Side-chain replacements in a nanobody modelled against an Nlp family regulator

The target was an Nlp family transcriptional regulator from Pseudovibrio, or possibly one domain of it.

Target sequence: MTHTREDDMDSAEILFLLRKAGRSYAFVDRTYTLPKGTAVNTARQPHPRGEQALAKVLGLSPLNIWPSRYDASTGERLSPQPLENYRTQRILAQRQNVTPDLTCEAAA

Starting nanobody, numbered sequentially along the chain: QVQLVESGGGLVQPGRSLRLSCAASGYDFDILYMAWYRQAPGKQRELVASILITGRINYADSVKGRFTISRDNGKNTVYLQMNSLKPEDTAVYYCNVGYGEYWGQGTQVTVSS

Predicted starting complex, target first:
């Protein structure tokens, strides 16, 4: 079964879970040596290192958090990611009515 | 230190029911993920059911409609109600807390005539 972005946890739900675990987005960045703001940006769009870091801190699999970014049957991260998972690409595609040019998947 | 106390396993006839319980203690914060896995002889450990603190639940296809996972957040306890048991459900059932972090000792479930 293919999941859509609507099945993913949003940044508010992730923050709620982080707080229940006594943590924060900033804690995730520091603990996993990520650029400042990376964990919160990972809630908005795909970021492989941020996904692993958040999942580890929460004690969840990345599939539990972002079903749309992973294959439900194998648990493997989708490569390439569905274009709808990139907020800026969706905006660019709608404006230009063309496939957006994706130059960096790991952009924070 | 985290401790998991499992109970409820046993030997039952096909078509009968068992209820597994697993109580977690020593976890510093709220437990976000609780799950049951099982391992039959000669097979890899497989997910049976998982439940998040938010109420999000997943089941293996082989147990949907027969098994029900639930949790009591006040007691940090996860349950697995296993109905309509089949011989192929025979396995050691393991409680898991924190997506692969902590495992119980396992409880044997045997379904046999």
């Amino acid at each position: 079964m293919t999941h859509t972005r609507e099945d993913d946890m949003d940044s508010a739900e992730i923050l709620f879970l982080l707080r229940k675990a006594g943590r924060s987005y900033a804690f995730v960045d520091r603990t996993y040596t990520l650029p400042k703001g990376t964990a919160v940006n990972t809630a908005r769009q795909p970021h492989p290192r941020g996904e692993q870091a958040l999942a580890k801190v929460l004690g969840l699999s990345p599939l539990n958090i972002w079903p749309s970014r992973y294959d439900a049957s194998t648990g493997e991260r989708l490569s390439p990611q569905p274009l709808e998972n990139y907020r800026t690409q969706r905006i660019l595609a709608q404006r230009q009515n063309v496939t957006p040019d994706l130059t960096c998947e790991a952009a924070a | 230190q985290v401790q998991l106390v499992e109970s409820g396993g046993g030997l039952v006839q096909p078509g009968r029911s068992l209820r597994l319980s697993c109580a977690a203690s020593g976890y510093d914060f709220d437990i976000l993920y609780m799950a049951w896995y099982r391992q039959a002889p000669g097979k890899q450990r497989e997910l049976v059911a998982s439940i998040l603190i938010t109420g999000r639940i997943n089941y293996a296809d082989s147990v949907k409609g027969r098994f029900t996972i639930s949790r009591d957040n006040g007691k940090n306890t996860v349950y697995l109600q296993m109905n309509s048991l089949k011989p192929e459900d025979t396995a050691v059932y393991y409680c898991n807390v924190g997506y692969g972090e902590y495992w119980g000792q396992g409880t044997q479930v045997t379904v046999s005539s």

All structures and binding effects described here were predicted computationally, and none was measured.

The first design replaced N with K at position 58 in the nanobody's CDR2, and it scored below the starting sequence. The replacement added a long, positively charged side chain, but neither version could be placed reliably on the target, so no contact explained the difference. The starting sequence remained the current lead.

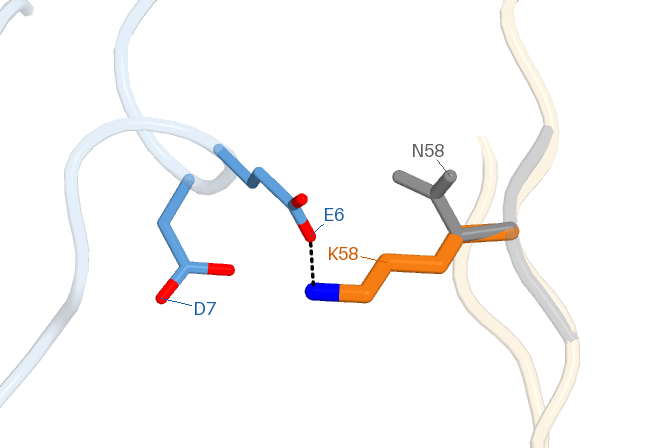
N to K at position 58 near target E6 and D7, with the old binder laid onto the new pose, the old side chain in gray, the new one in orange and target residues in blue. Throughout, dashed lines are the polar contacts of just the one model drawn; the text goes by what most predictions agree on, which may be fewer bonds.

Replacing Y with R at position 99, in CDR3, was predicted to weaken binding. An aromatic ring gave way to a flexible cation, but the binding geometry was again too uncertain to interpret, and Y99 stayed.

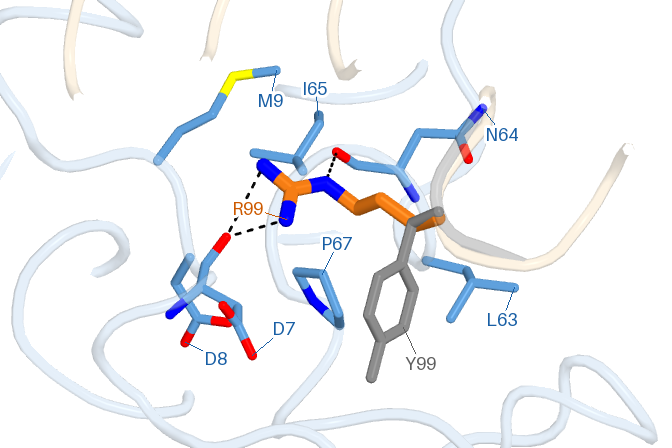
Y to R at position 99, with the old binder laid onto the new pose near target residues including D7, D8, M9 and N64.

With L changed to I at position 52, in CDR2, predicted binding was far stronger. The nanobody now adopted a well-defined pose, in which I52 rested against target L60 and N64. Isoleucine is as large as leucine but branches closer to the backbone, a shape that may have fitted this surface better or steadied the loop. This design became the current lead.

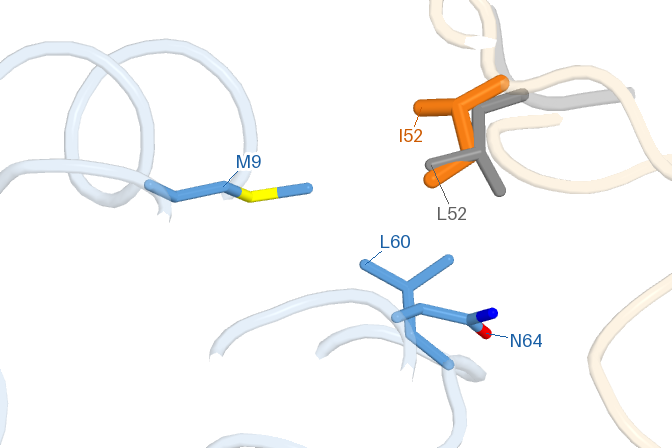
L to I at position 52, shown with target M9, L60 and N64.

The next design, G to E at position 100 in CDR3, outperformed the current lead in silico. Neither residue made a persistent contact with the target, so the contacts did not account for the gain, although losing a glycine may have made the loop less flexible. E100 was carried forward.

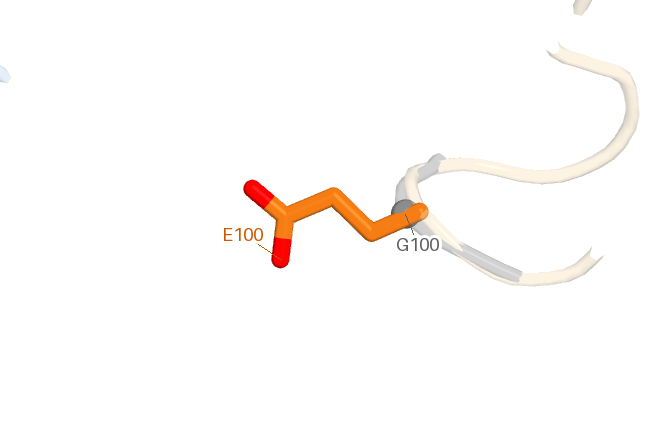
G to E at position 100, with no target residue close enough to be drawn.

When D was replaced by L at position 30, in CDR1, the modelled interaction became much weaker. D30 had formed a salt bridge with target K20, whereas leucine could only lie against the lysine. Nanobody L32 also lost contact with target L17, and nanobody T54 lost its hydrogen bond to target E13. The charge pair therefore seemed to help hold the binder along this helix, and D30 was retained.

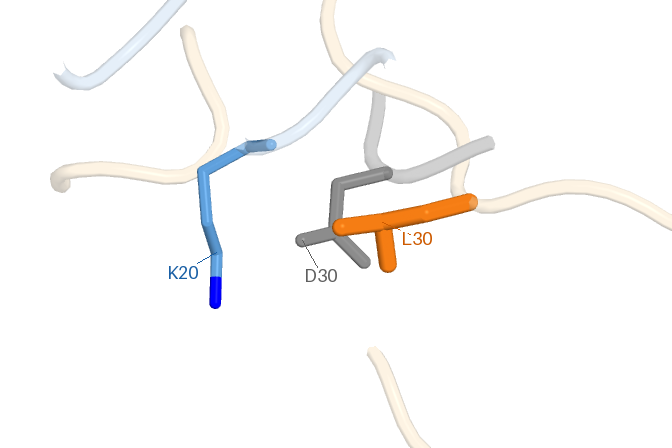
D to L at position 30, shown with target K20.

A design with Y changed to P at position 99 scored far below the current lead. Y99 had lain against target L60 and S61 and shared a main-chain hydrogen bond with target G59, but with proline the pose became unreliable. Proline lacks an amide hydrogen and restricts the backbone, which could have disrupted that pairing while also removing the aromatic surface. The replacement was dropped.

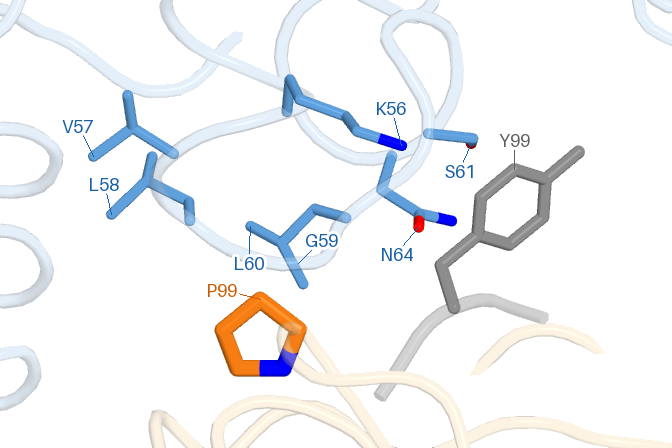
Y to P at position 99, with the variant laid onto the earlier pose near target residues including G59, L60 and S61.

Replacing R with Y at position 56, in CDR2, was predicted to weaken binding greatly. R56 had formed a salt bridge with target E13, hydrogen-bonded to the backbone of target D7 and pressed against target M9. Tyrosine instead met target T4 and R5 in a shifted pose, and nanobody N58 reached target T2. Meanwhile, nanobody T54 lost its hydrogen bond to target E13 and its contacts with target F16 and L17. The new contacts near the N terminus were apparently a poor exchange for those on the helix, so R56 stayed.

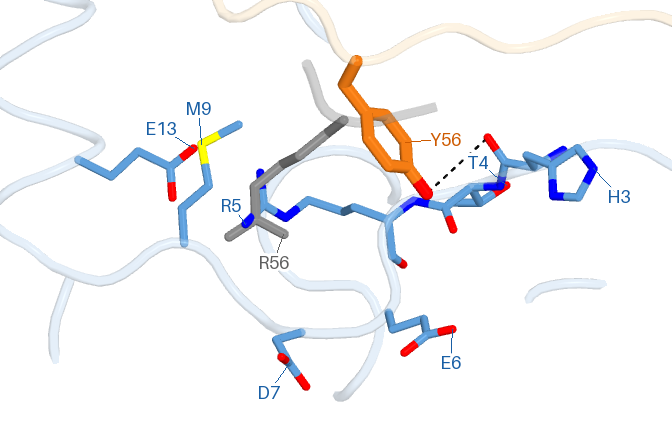
R to Y at position 56, shown with target residues including T4, R5, D7, M9 and E13.

The design carrying R to P at position 56 underperformed by a wide margin in silico. Proline kept no lasting contact with the target, and nanobody T54 lost both its hydrogen bond to target E13 and its contact with target L17. Nanobody I53 gained a contact with target K20, and nanobody I57 a main-chain hydrogen bond with target H3, but these evidently did not compensate. The current lead was unchanged.

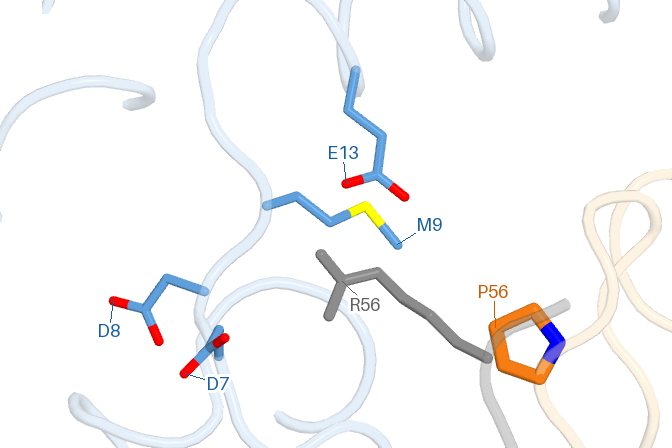
R to P at position 56, shown with target D7, D8, M9 and E13.

Two replacements were then made together, F to L at position 29 in CDR1 and N to D at position 58 in CDR2, and predicted binding was stronger. F29 had touched target A21 and G22, while the smaller leucine touched only A21. N58 had grazed target N64, and aspartate made no regular contact. These small losses did not explain the gain, which could not be assigned to either replacement alone. Both entered the current lead.

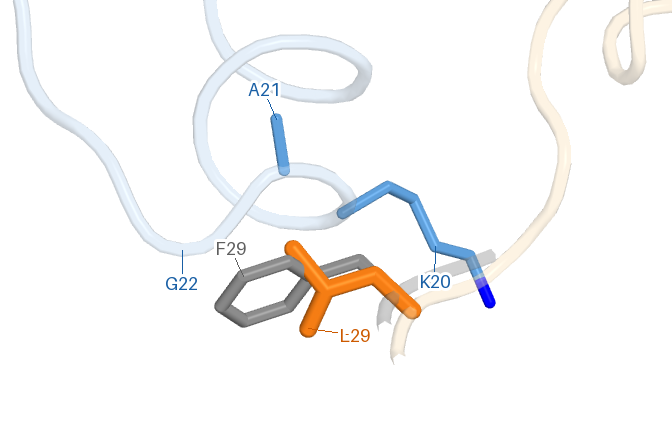
F to L at position 29, shown with target K20, A21 and G22.

Changing I to F at position 52 made the modelled interaction far weaker. In the current lead, I52 sat against target M9, L60 and N64, whereas the phenylalanine design had no dependable pose. Together with the earlier leucine result, this suggested that the site needed a particular shape as well as a hydrophobic side chain. I52 was kept.

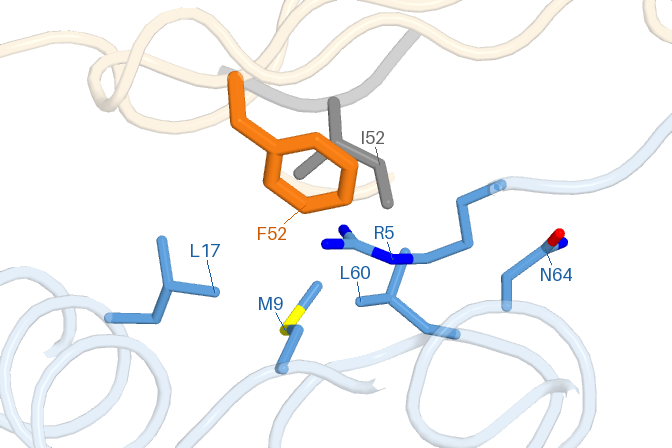
I to F at position 52, shown with target R5, M9, L17, L60 and N64.

The replacement of L by I at position 32, in CDR1, was predicted to strengthen binding. Leucine had contacted target L17 and L58, and isoleucine kept both while also reaching target L60. Fuller engagement of this leucine cluster plausibly outweighed the accompanying loss of contact between nanobody I52 and target N64. I32 was adopted.

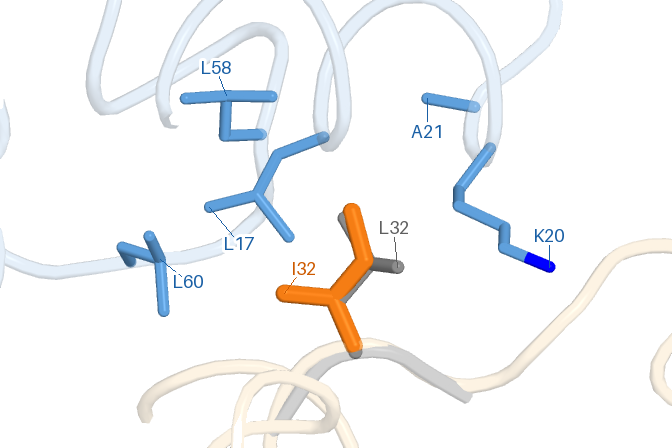
L to I at position 32, shown with target L17, K20, A21, L58 and L60.

Changing L back to F at position 29 left predicted binding about the same. The ring added target G22 to the existing contact with target A21, and nanobody D30 gained a main-chain hydrogen bond with target K20, without evident benefit. This hinted that D58 had mattered more in the earlier pair, although position 32 had changed in the meantime. The current lead kept L29.

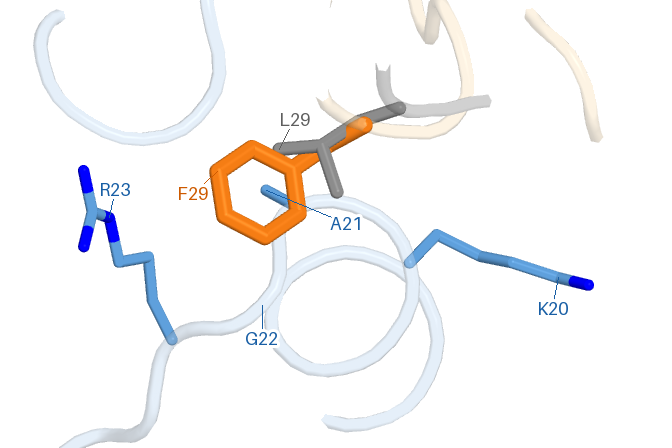
L to F at position 29, shown with target K20, A21, G22 and R23.

With R replaced by L at position 56, the design scored far below the current lead and could not be positioned reliably. Leucine might have suited target M9, but it could supply neither the salt bridge to target E13 nor the side-chain hydrogen bond to the backbone of target D7. It was not carried forward.

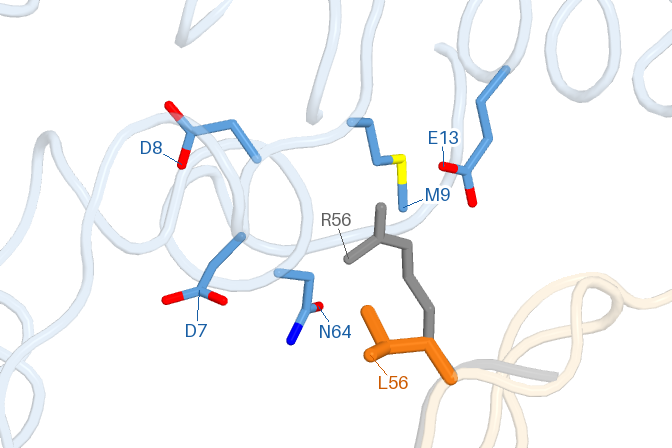
R to L at position 56, with the variant laid onto the earlier pose near target D7, D8, M9, E13 and N64.

Predicted binding was much weaker after I was changed to D at position 53, in CDR2. I53 had only brushed target L17, yet with aspartate the pose became uncertain. So light a contact hardly explained the loss. A charge beside the hydrophobic face of the helix may have been costly, or the loop may have needed isoleucine for its shape. I53 remained.

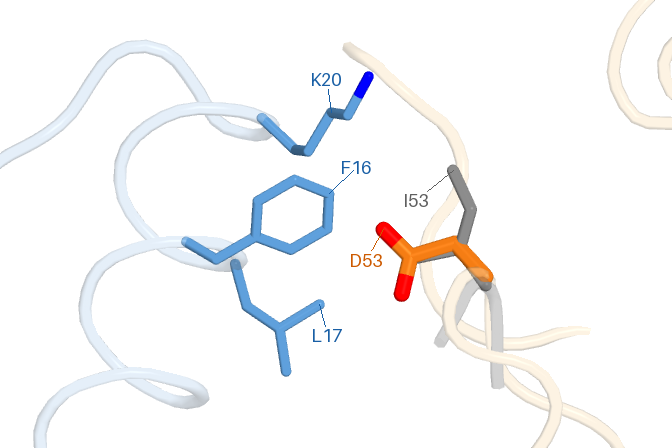
I to D at position 53, with the variant laid onto the earlier pose near target F16, L17 and K20.

Replacing I with N at position 32 greatly weakened the modelled interaction. Asparagine still touched target L60 and formed a hydrogen bond to the backbone of target L58, but it lost isoleucine's hydrophobic contacts with L17 and L58. Nanobody I52 also left target M9, and nanobody T54 no longer nestled against target E13. The new hydrogen bond appeared insufficient to offset poorer coverage of the leucines, and I32 stayed.

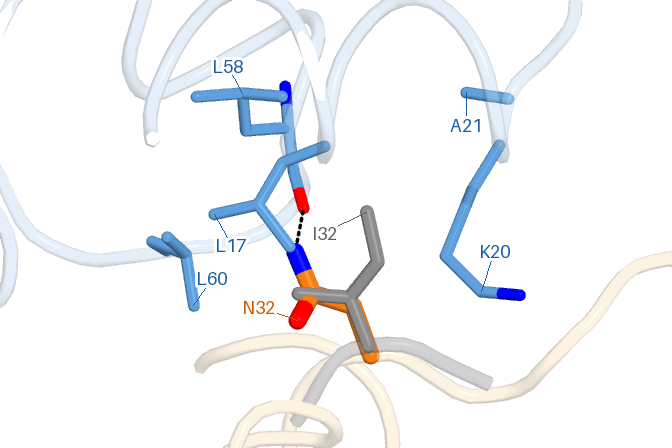
I to N at position 32, shown with target L17, K20, A21, L58 and L60.

A design combining I to W at position 32 with R to H at position 56 underperformed heavily in silico. It had no trustworthy pose to compare with the old contacts. Tryptophan may have crowded the target's leucine cluster, and histidine, shorter than arginine and mostly neutral, was unlikely to reproduce the salt bridge to target E13. Their effects could not be separated, and neither was kept.

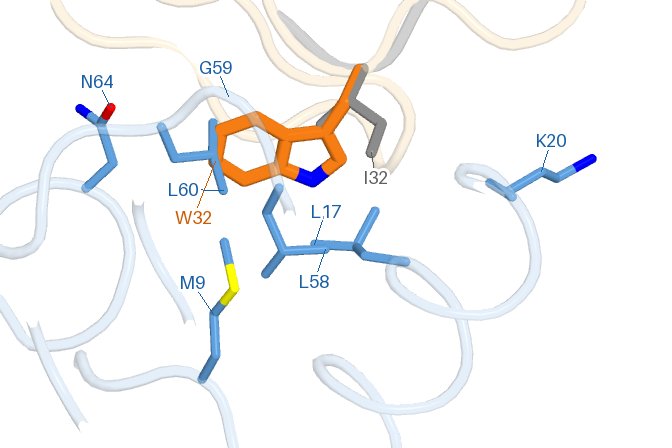
I to W at position 32, with the variant laid onto the earlier pose near target residues including L17, L58 and L60.

The replacement of I by V at position 32 was predicted to weaken binding sharply. Valine retained the contact with target L60 but lost target L17 and L58, and nanobody I52 lost target M9. Valine branches like isoleucine but has one carbon fewer, so spanning the cluster seemed to require length as well as branching. I32 was retained.

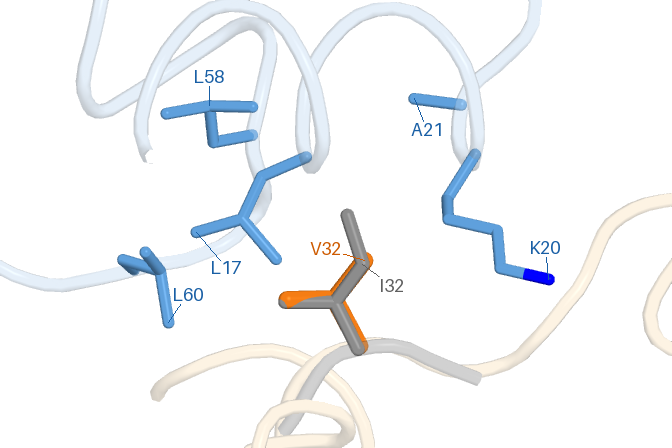
I to V at position 32, shown with target L17, K20, A21, L58 and L60.

When R was changed to S at position 56, predicted binding was far weaker. Serine only skimmed target T4, leaving none of arginine's contacts with target D7, M9 and E13. Nanobody I52 came away from target M9, and nanobody T54 from target E13. As with the other replacements here, the likely cause was the loss of a long, charged side chain that also supported neighbouring contacts. R56 stayed.

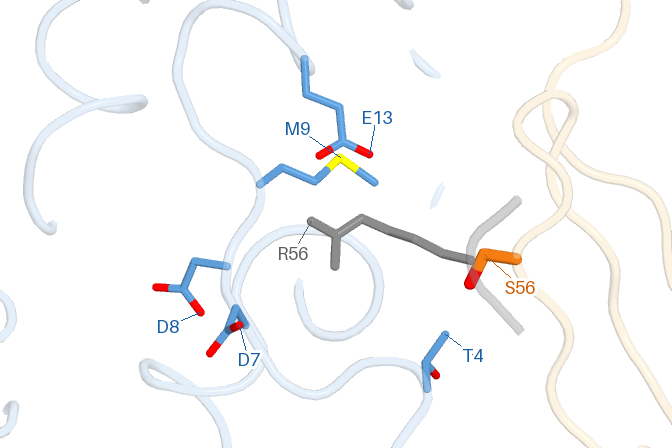
R to S at position 56, shown with target T4, D7, D8, M9 and E13.

Replacing Y with M at position 99 gave a design that scored far below the current lead. Methionine lay along target G59, L60 and S61, but the main-chain hydrogen bond to G59 disappeared. Since methionine has an ordinary backbone, the tyrosine ring may have been needed to hold the chain in position for that bond. Y99 was kept.

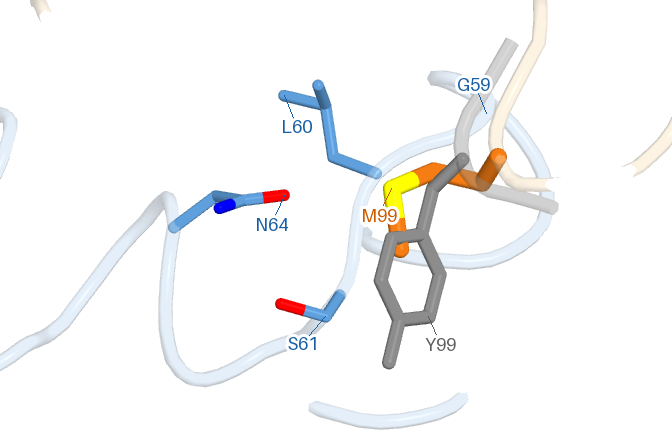
Y to M at position 99, shown with target G59, L60, S61 and N64.

The best design overall carried F to L at position 29, L to I at positions 32 and 52, N to D at position 58 and G to E at position 100. It scored far above the starting nanobody, and its interface was predicted with confidence.

Final sequence: QVQLVESGGGLVQPGRSLRLSCAASGYDLDIIYMAWYRQAPGKQRELVASIIITGRIDYADSVKGRFTISRDNGKNTVYLQMNSLKPEDTAVYYCNVGYEEYWGQGTQVTVSS

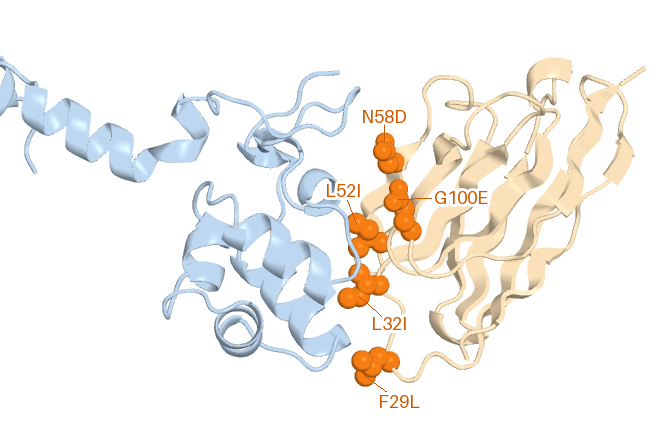
The final complex, with the target in pale blue, the nanobody in pale orange and side chains that differ from the start as orange spheres.

For this target, the predictions favored closely fitted hydrophobic side chains flanked by charge pairs. Isoleucine was preferred at nanobody position 32, against target L17, L58 and L60, and at position 52, against target M9 and L60. Nanobody Y33 also covered target L60, though it was never varied. Position 30 favored an acidic partner for target K20, and position 56 favored arginine, which engaged target E13, M9 and the D7 backbone. Nanobody T54, also unvaried, hydrogen-bonded to target E13 and lay against target F16 and L17. Tyrosine was preferred at position 99, along the target loop from G59 to S61. Position 29 accepted either leucine or phenylalanine, while E100 and D58 accompanied gains without steady target contacts.

The predictions disfavored a smaller or polar residue at position 32, leucine or phenylalanine at 52, aspartate at 53, loss of the charge at 30, and every tested replacement of R56 or Y99. New contacts with the target's N terminus did not make up for lost ones around E13 and L17.